Student: The target is a DUF4143 domain-containing protein from Bacillota, and the binder is a small designed protein of 88 residues.
Target sequence: MDIKRETLNRYINILMDAKIIYECKRFDLKSKKSINGEQKYYLSDMGFYFATNTDNRINYGPALENVVFNYAKSKGYDISIGRIGKLECDFIMRDNMNNYGYVQVTMTTMLNRETEDLEYAPLEMIKDNYPKYVLTRNDMIQKRNGIIHENIPQFMAAGKLF
Starting binder sequence: SSRLARRFRRIRRSISNRQALFRYLAAALFIFGLENEDEEDEEEIDVFERLAEVQIDFLEEMKRAGRPISDADIDRLLAKIDAVLADF

Computed backbone of the complex, before any changes:
């Protein structure tokens, strides 16, 4: 019996009930169905990362994703990870009218063309007319294929919606 | 000595606000569990499971109580956490 895995699952469930963490499921755009398994979890308060950091083991890449997740959650969105064939986008933001906003979150897209192409590729595969966003820490904004590039602090401070 | 136990002791010492402290300890354990699902060190696994059971029991108790978690509730939790940490 794997007691560690069973304990972790019980712990995850009670933490979700207590609103200490949120679950985010994958959603397949082709089938229009949620996918069970390999969910992502997000912290409800980003302060948790800073309170625990004294040994460098807290240097995790998705902190910026979690900031965007919590912002969207605060605006009342239903949030999923978008699956588009073999690619994934970080978030599908679904409002109460079932309109979608597709979101990629990264520190920057302006290092080189290969990095930019990787970040834009999932959004460029989506053929519907819902808005598509690349949210970054860049101060300079680029234009590409009608995809909306925004600076994360500026987007959030302005109270923008997806 | 356990990395998780050291981290818990550090957080325990660093935060005086009881409401923040219990949440940060919960988050720290959660992060450890996700990052170390393949952990093989029996001591680390034992620390994780004992701390998790204490926190699960606490959160289940508070859910059943249906009232806001008080600082006194958290002090009782912290005493149980301290007892676990004393073994590591």
């Amino acid at each position: 019996m794997d007691i560690k895995r069973e304990t972790l699952n019980r712990y995850i469930n009670i933490l979700m009930d207590a609103k200490i963490i949120y679950e985010c499921k994958r959603f397949d755009l082709k089938s229009k169905k949620s996918i069970n398994g390999e969910q992502k979890y997000y912290l409800s308060d980003m302060g948790f990362y800073f309170a625990t950091n004294t040994d460098n083991r807290i240097n995790y890449g998705p902190a910026l994703e979690n900031v965007v997740f919590n912002y969207a959650k605060s605006k009342g969105y239903d949030i999923s990870i978008g699956r588009i064939g073999k690619l994934e986008c970080d978030f599908i933001m679904r409002d109460n009218m079932n309109n979608y906003g597709y979101v990629q979150v990264t520190m920057t897209t302006m290092l080189n063309r290969e990095t930019e192409d990787l970040e834009y590729a999932p959004l460029e595969m989506i053929k519907d007319n819902y808005p598509k966003y690349v949210l970054t820490r860049n101060d300079m904004i680029q234009k590409r294929n009608g995809i909306i590039h925004e600076n994360i602090p500026q987007f959030m401070a302005a109270g923008k919606l997806f | 000595s356990s990395r998780l136990a050291r981290r818990f002791r550090r957080i325990r010492r660093s935060i005086s606000n009881r409401q923040a402290l219990f949440r940060y300890l919960a988050a720290a354990l959660f992060i450890f569990g996700l990052e170390n699902e393949d952990e093989e060190d029996e001591e680390e696994i034992d620390v994780f499971e004992r701390l998790a059971e204490v926190q699960i029991d606490f959160l289940e108790e508070m859910k059943r109580a249906g009232r806001p978690i008080s600082d006194a509730d958290i002090d009782r939790l912290l005493a149980k956490i301290d007892a676990v940490l004393a073994d590591f």

Tutor: Keep in mind that every structure and every verdict on binding here comes from computation, with no experiment behind it.

Student: The first candidate is I11H/A26M/E53Q, with one mutation on each of the binder's three helices. How would binding to the target shift if the binder took on all three?

Tutor: It would probably weaken. His11 still sits against the target's Thr52, as Ile11 did. Met26 keeps its backbone hydrogen bond to the target's Tyr11 and adds contacts with Tyr11, Leu15 and Ile20. At position 53, though, Glu had a salt bridge with the target's Arg10, and Gln is left with only a faint touch. Losing that charge pairing may be what costs the design, but the three mutations came together, so none can be blamed alone.

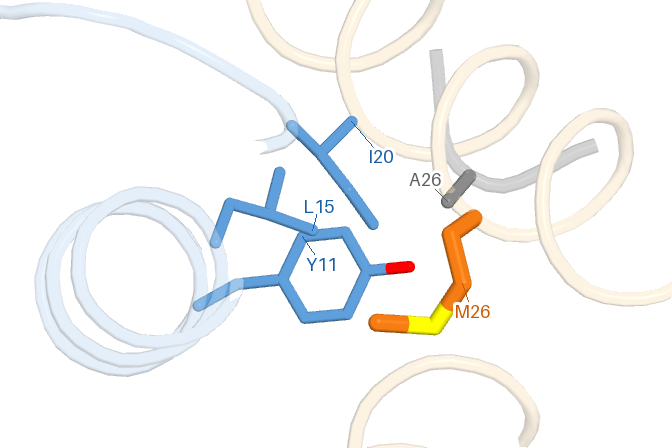
A26M on the binder, old side chain in gray and new one in orange, beside the target's Tyr11, Leu15 and Ile20 in blue. Here and below, any dashes link polar atoms that lie close in one sampled model; the text counts only contacts that most of the models share.

Student: Back to the starting design, then. Binder Leu59, on helix 3, lies against the target's Ile14. Does L59K help or hurt?

Tutor: Hurts, according to the prediction. Lys59 still reaches Ile14, but a charged side chain is probably a poorer partner for that greasy residue than leucine. Elsewhere, binder Glu49 loses its hydrogen bond to the backbone of the target's Lys4, while binder Ile31 picks up a contact with the target's Leu43.

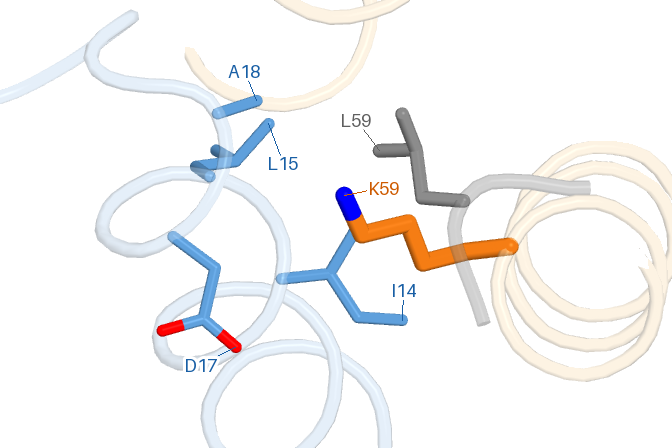
L59K on the binder, with the target's Ile14, Leu15, Asp17 and Ala18.

Student: Next is binder Leu29 on helix 2, which rests on the target's Tyr11. Say whether L29F hurts or helps the binder's binding to the target.

Tutor: It hurts, by the model's reckoning. Phe29 can't be placed reliably in the predicted complex, so its contacts can't be read. One possible reason is that the ring is too bulky for a spot that held leucine.

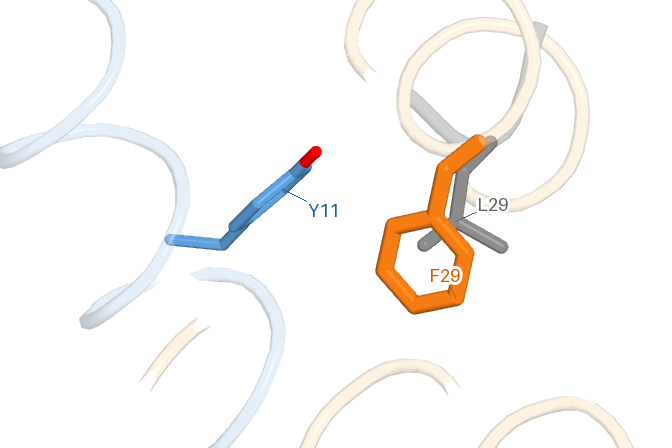
L29F on the binder, with the target's Tyr11.

Student: Now binder Glu49 on helix 3. It touches the target's Ile3 and Lys4, and its side chain hydrogen-bonds to Lys4's backbone. How would binding to the target shift if the binder took on E49F?

Tutor: It would probably not shift. Phe49 gives up the hydrogen bond and the Ile3 contact, but stays on Lys4 and gains the target's Thr7 and Leu8. Polar contact seems to be traded for greasy contact at roughly even value. The running best is still the starting design.

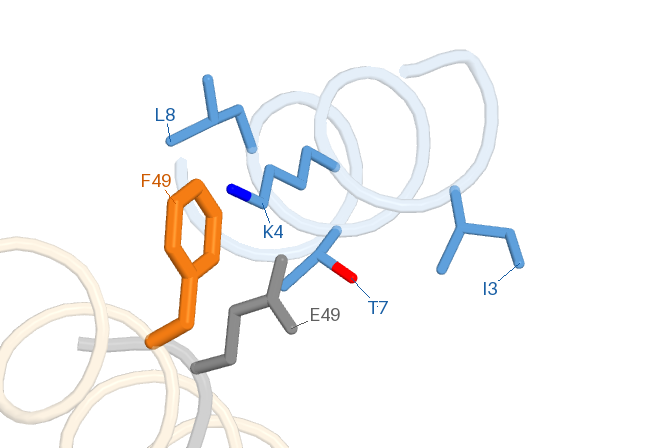
E49F on the binder, with the target's Ile3, Lys4, Thr7 and Leu8.

Student: The next candidate is R23Y/L25M/D38W: two mutations on helix 2 and one in the loop after it. Does the set help or hurt?

Tutor: Neither, as far as the prediction can tell. Tyr23 keeps Arg23's contact with the target's Phe48 and adds Ile20. Met25, like Leu25, only grazes Tyr11. Trp38 lies against the target's Lys4, which Asp38 hardly met. Binder Phe22 also reaches Ile20, and binder Glu39 forms a salt bridge with the target's Arg5. The contacts don't explain why so many additions bring no gain.

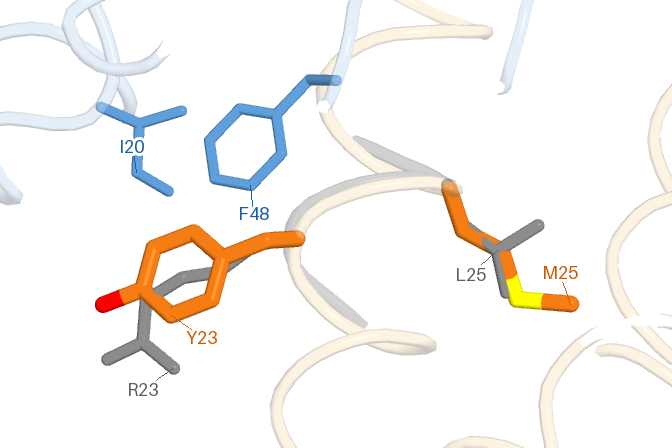
R23Y and L25M on the binder, with the target's Ile20 and Phe48.

Student: Position 29 again, still leucine in the running best. Say whether L29I hurts or helps the binder's binding to the target.

Tutor: Neither, on the computed ranking. Ile29 rests on the target's Tyr11 just as Leu29 did, which makes sense for two greasy side chains of equal size. Around it, binder Gln55 loses its hydrogen bond to Tyr11, while binder Glu37 gains a salt bridge with Arg5.

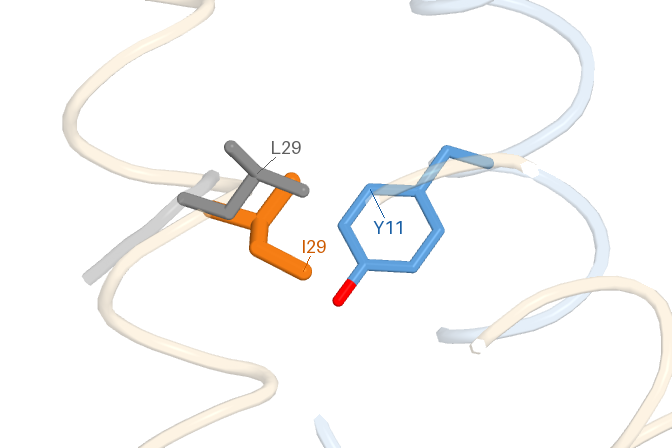
L29I on the binder, with the target's Tyr11.

Student: Now I31Q/L34R, both near the end of helix 2. Ile31 only grazes the target's Leu43 and Tyr60, and Leu34 has no steady contact. How would binding to the target shift if the binder took on both?

Tutor: It would probably strengthen. Gln31 now sits against the target's Phe48, and Arg34 lies along the target's Tyr41. Binder Phe22 and Ala26 both reach Ile20, and Ala27 reaches Leu43. There are losses too: Arg23 leaves Phe48, Ala28 leaves Thr52, and Glu49's hydrogen bond to Lys4 goes. Longer, polar side chains may suit this edge better than greasy ones with little to touch, though the pair can't be split. Both mutations join the running best.

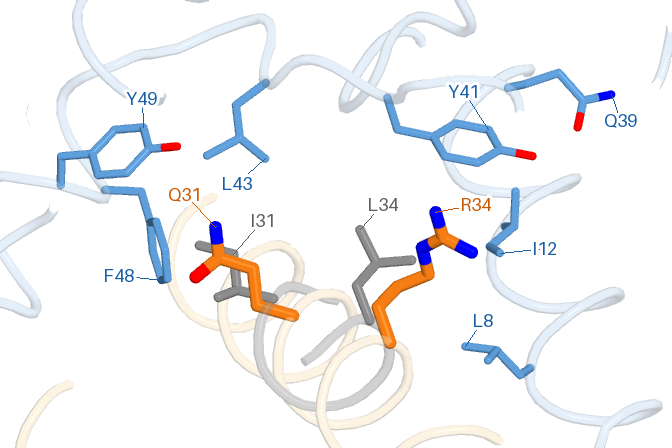
I31Q and L34R on the binder, with the target's Leu8, Ile12, Gln39, Tyr41, Leu43, Phe48 and Tyr49.

Student: With those two in place, consider binder Tyr24 on helix 2, which lies against the target's Gly47, Phe48 and Ala51. Does Y24L help or hurt?

Tutor: Hurts, in the prediction. Leu24 loses all three contacts and keeps only a slight touch on Thr52. Leucine has no aromatic ring and is smaller than tyrosine, so it probably can't cover the same surface. Glu49 regains its hydrogen bond to Lys4's backbone, yet the ranking still falls.

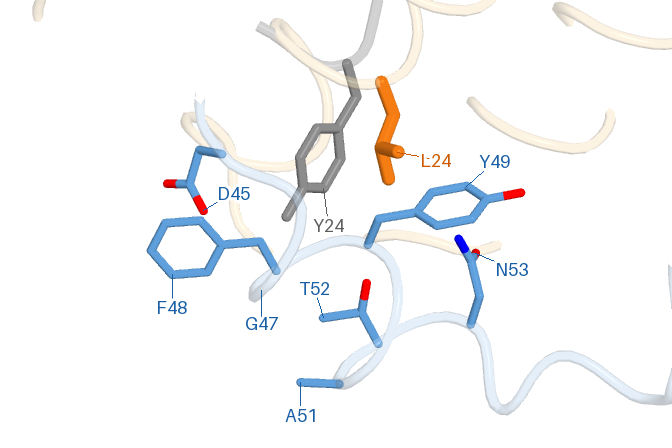
Y24L on the binder, with the target's Asp45, Gly47, Phe48, Tyr49, Ala51, Thr52 and Asn53.

Student: Back at binder position 59, where the running best has leucine on Ile14. Say whether L59W hurts or helps the binder's binding to the target.

Tutor: It is expected to hurt. Trp59 touches more of the target, namely Ile14, Ala18 and Ile20. But binder Phe22 and Ala26 lose Ile20, and Ala27 loses Leu43. The large ring system may be crowding out neighbors on helix 2. So lysine and tryptophan both rank below leucine here.

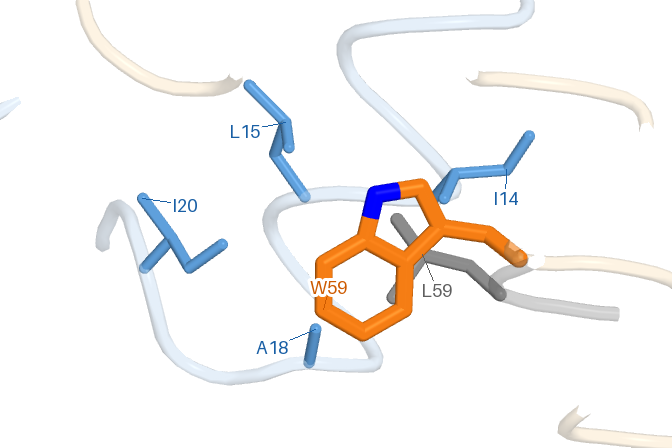
L59W on the binder, with the target's Ile14, Leu15, Ala18 and Ile20.

Student: Next, E39R/A52R. Glu39 is in the loop, touching the target's Ile3; Ala52 is on helix 3, just grazing Thr7 and Tyr11. How would binding to the target shift if the binder took on two arginines?

Tutor: It would likely weaken. Arg52 does settle on Tyr11, but Arg39 has no steady contact, and the whole binder shifts in the model. Ala26 loses its backbone hydrogen bond to Tyr11, though Phe30's backbone gains one. A positive charge at 39 may be unwelcome near the target's Lys4 and Arg5, but the two mutations weren't separated.

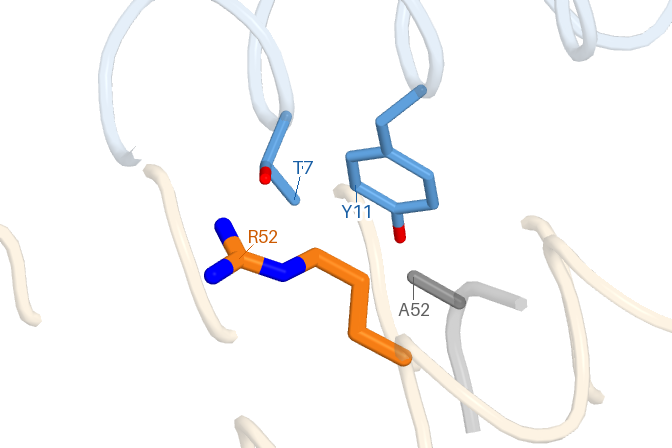
A52R on the binder, with the target's Thr7 and Tyr11.

Student: Then A26R/F30I/Q31L, all on helix 2. Phe30 fills a greasy patch made by the target's Ile12, Leu15, Ile21 and Tyr41. Does this set help or hurt?

Tutor: Hurts, and badly, by prediction. None of the three new side chains can be placed with any confidence, so there are no new contacts to read. A large charged arginine replacing a small alanine beside Ile20, and a smaller side chain replacing Phe30's ring, are both plausible causes. The candidate can't say which matters more.

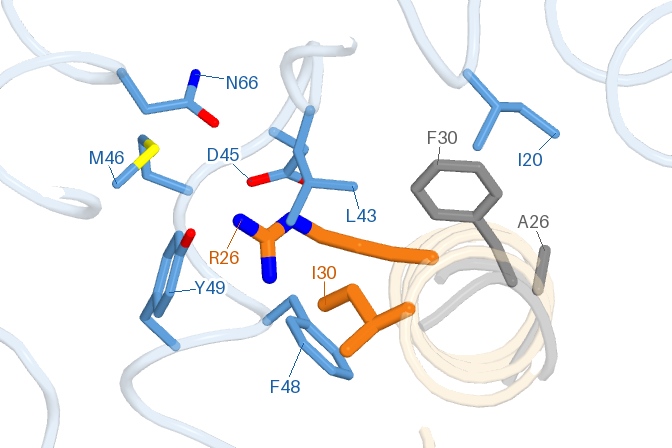
F30I and A26R on the binder, with the variant laid onto the earlier design's pose, near the target's Ile20, Leu43, Asp45, Met46, Phe48, Tyr49 and Asn66.

Student: Another set touching Phe30: A27I/F30H on helix 2, with E60A on helix 3. Say whether it hurts or helps the binder's binding to the target.

Tutor: It hurts, as modelled. Ile27 keeps Leu43 and Phe48 and adds Ile20. His30 keeps all of Phe30's contacts and adds Tyr11. Position 60 only grazes Ile14 either way. Since contacts are mostly kept, the kind of side chain may matter: histidine is more polar than phenylalanine, and its surroundings are largely greasy. That is a guess, with three mutations mixed together.

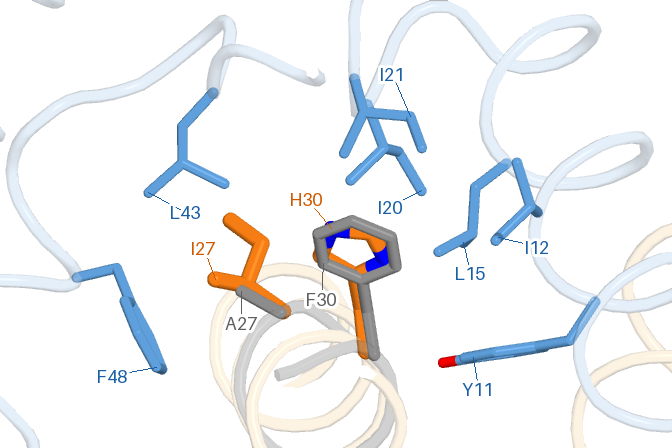
F30H and A27I on the binder, with the target's Tyr11, Ile12, Leu15, Ile20, Ile21, Leu43 and Phe48.

Student: A single mutation now, on helix 3. Binder Gln55 touches the target's Tyr11 and hydrogen-bonds to it. How would binding to the target shift if the binder took on Q55L?

Tutor: It would probably strengthen. Leu55 gives up the hydrogen bond but stays against Tyr11, and Glu49 regains its bond to Lys4's backbone. A greasy side chain probably suits Tyr11's ring better than the amide did. As the only mutation, Q55L earns the credit, and it joins I31Q and L34R in the running best.

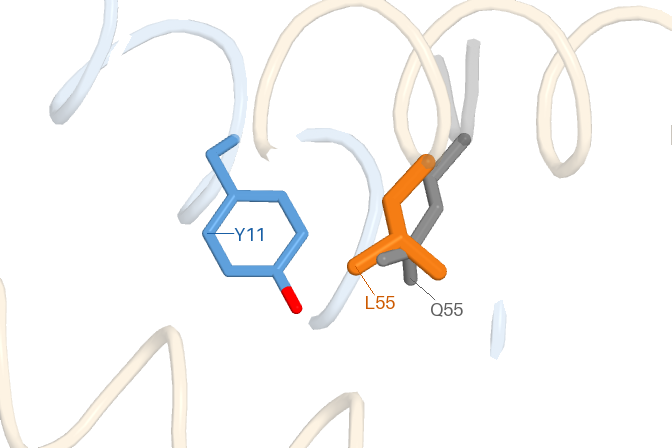
Q55L on the binder, with the target's Tyr11.

Student: Next is I15M/F48L. Ile15 is in a loop with no steady target contact; Phe48 is on helix 3, against the target's Leu8. Does the pair help or hurt?

Tutor: Hurts, by a wide margin in the prediction. Met15 still meets nothing, and Leu48 loses Leu8. The binder shifts, costing Glu37 its salt bridge with Arg5 and its contact with Leu8, and Glu49 its hydrogen bond to Lys4. Binder Glu60 gains a salt bridge with Arg10. Leucine may be too small to replace the ring at 48, though I15M came along with it.

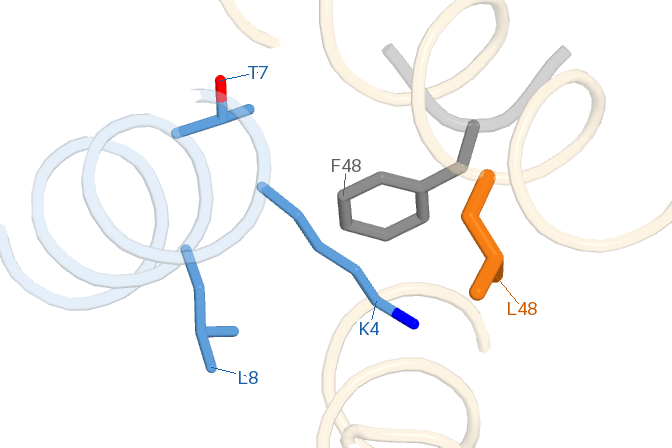
F48L on the binder, with the target's Lys4, Thr7 and Leu8.

Student: Now A20L/A26I, enlarging two alanines on helix 2. Say whether that hurts or helps the binder's binding to the target.

Tutor: It likely hurts. Leu20 gains Phe48, and Ile26 keeps its backbone hydrogen bond to Tyr11 while adding Leu15. Binder Arg10 even gains a salt bridge with the target's Asp55. Against that, Phe22 loses Ile20 and Glu49 loses its contact with Lys4. The added bulk may disturb its neighbors, but the contacts alone don't settle it.

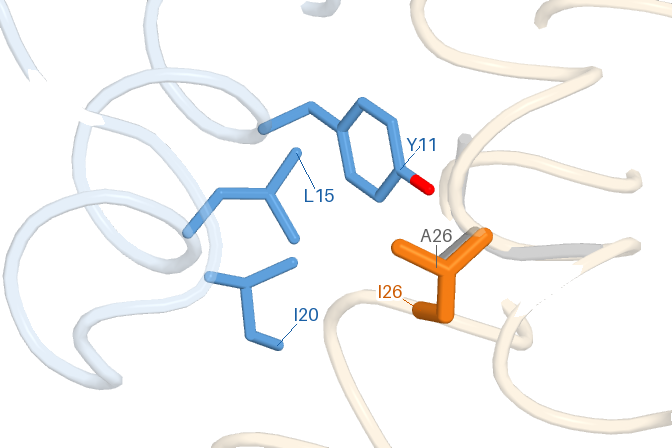
A26I on the binder, with the target's Tyr11, Leu15 and Ile20.

Student: The next candidate is R7I/I15T/E37P. Arg7, on helix 1, has a salt bridge with the target's Asp55; Glu37, in the loop, has one with Arg5 and touches Leu8. How would binding to the target shift if the binder took on all three?

Tutor: It would probably strengthen. That isn't what the contacts suggest: Ile7 and Thr15 have no steady contact, and Pro37 just skims Asp2 and Ile3, so two salt bridges vanish. The contacts don't explain the gain, and it can't be assigned to any one mutation. All three are carried forward.

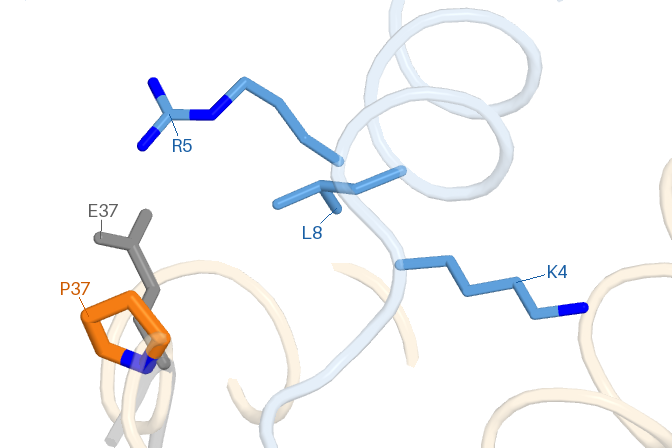
E37P on the binder, with the target's Lys4, Arg5 and Leu8.

Student: On that new running best, R23Q/R34E changes two arginines on helix 2. Arg23 pairs with the target's Asp45; Arg34 lies on Tyr41 and hydrogen-bonds to Gln39's backbone. Does the pair help or hurt?

Tutor: Hurts, the prediction says. Gln23 can't form a salt bridge and only grazes Asp45 and Ile20. Glu34 loses the hydrogen bond and barely meets Leu8, Ile12 and Tyr41. Losing positive charge opposite Asp45 is a likely part of the cost, but the two changes aren't separated.

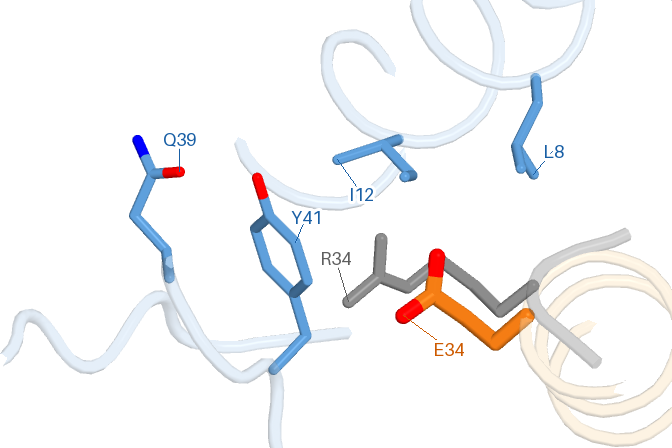
R34E on the binder, with the target's Leu8, Ile12, Gln39 and Tyr41.

Student: Then F30V/N36D/E49D, on helix 2, in the loop and on helix 3. In the running best, Glu49 hydrogen-bonds to Thr7 and to Lys4's backbone. Say whether the set hurts or helps the binder's binding to the target.

Tutor: It hurts, and the predicted drop is large. Val30 keeps Ile12 and gains Tyr11, but loses Leu15, Ile21 and Tyr41. Asp49, one carbon shorter than glutamate, loses both hydrogen bonds and only skims Ile3 and Lys4. Asp36 adds little. Binder Lys63 also loses its salt bridge with the target's Asp17. Shorter side chains at 30 and 49 probably leave gaps, in shares that can't be told apart.

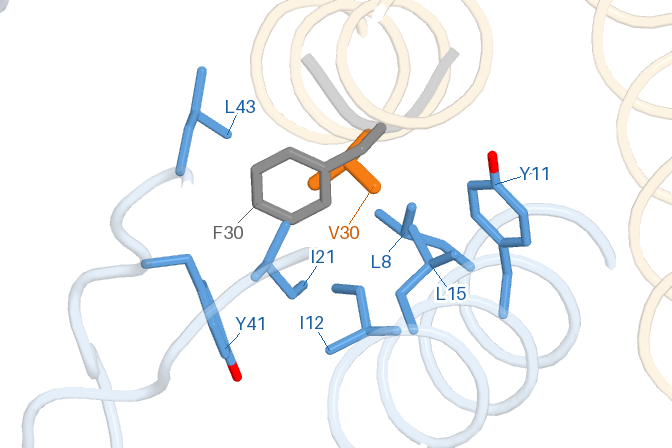
F30V on the binder, with the target's Leu8, Tyr11, Ile12, Leu15, Ile21, Tyr41 and Leu43.

Student: So which design ends up on top?

Tutor: The one carrying R7I, I15T, I31Q, L34R, E37P and Q55L, which is predicted to bind far better than the start.
Final binder sequence: SSRLARIFRRIRRSTSNRQALFRYLAAALFQFGRENPDEEDEEEIDVFERLAEVLIDFLEEMKRAGRPISDADIDRLLAKIDAVLADF

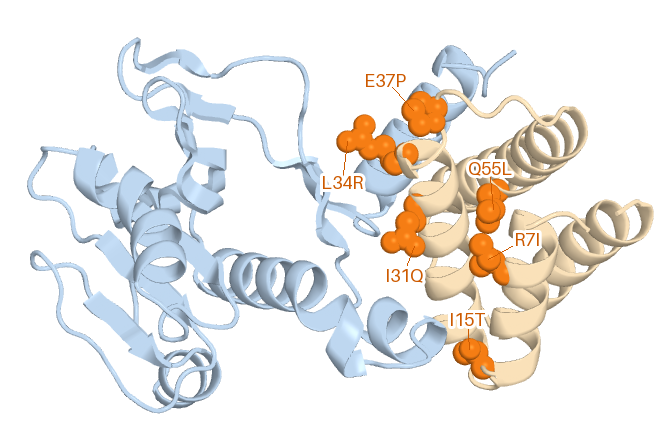
The whole final complex, with the target in pale blue, the binder in pale orange, and the side chains that differ from the start as orange spheres.

Student: What does this target want from a binder, then?

Tutor: The predictions favor a greasy, partly aromatic core with charged residues around it. On helix 2, Tyr24 should stay aromatic to cover Gly47, Phe48 and Ala51; leucine alone was enough to lower the ranking. Phe30 fills the patch of Ile12, Leu15, Ile21 and Tyr41, and every candidate with isoleucine, histidine or valine there fell, though always alongside other mutations. Position 29 accepts leucine or isoleucine against Tyr11, but not phenylalanine.

On helix 3, leucine is favored at 55 against Tyr11, and at 59 against Ile14, where both lysine and tryptophan did worse. Phe48 looks worth keeping near Leu8, with the doubt that its one replacement came with a second mutation.

Student: And the charges?

Tutor: Match them to the target. Arg23 faces Asp45, Glu53 faces Arg10 and Lys63 faces Asp17, while Arg34 reaches Tyr41 and Gln39. The evidence for Arg23, Arg34 and Glu53 comes from combined changes, and Lys63 was never mutated. Glu49 is subtler: phenylalanine was tolerated in the starting design, while aspartate appeared only in a set that fell badly.

As for what to avoid, the predictions speak against bulk at Ala26, where methionine, arginine and isoleucine all sat in losing sets, and against arginine at loop position 39, again with a partner mutation. Don't just count contacts, either: L59W added some and fell, while R7I/I15T/E37P lost salt bridges and rose.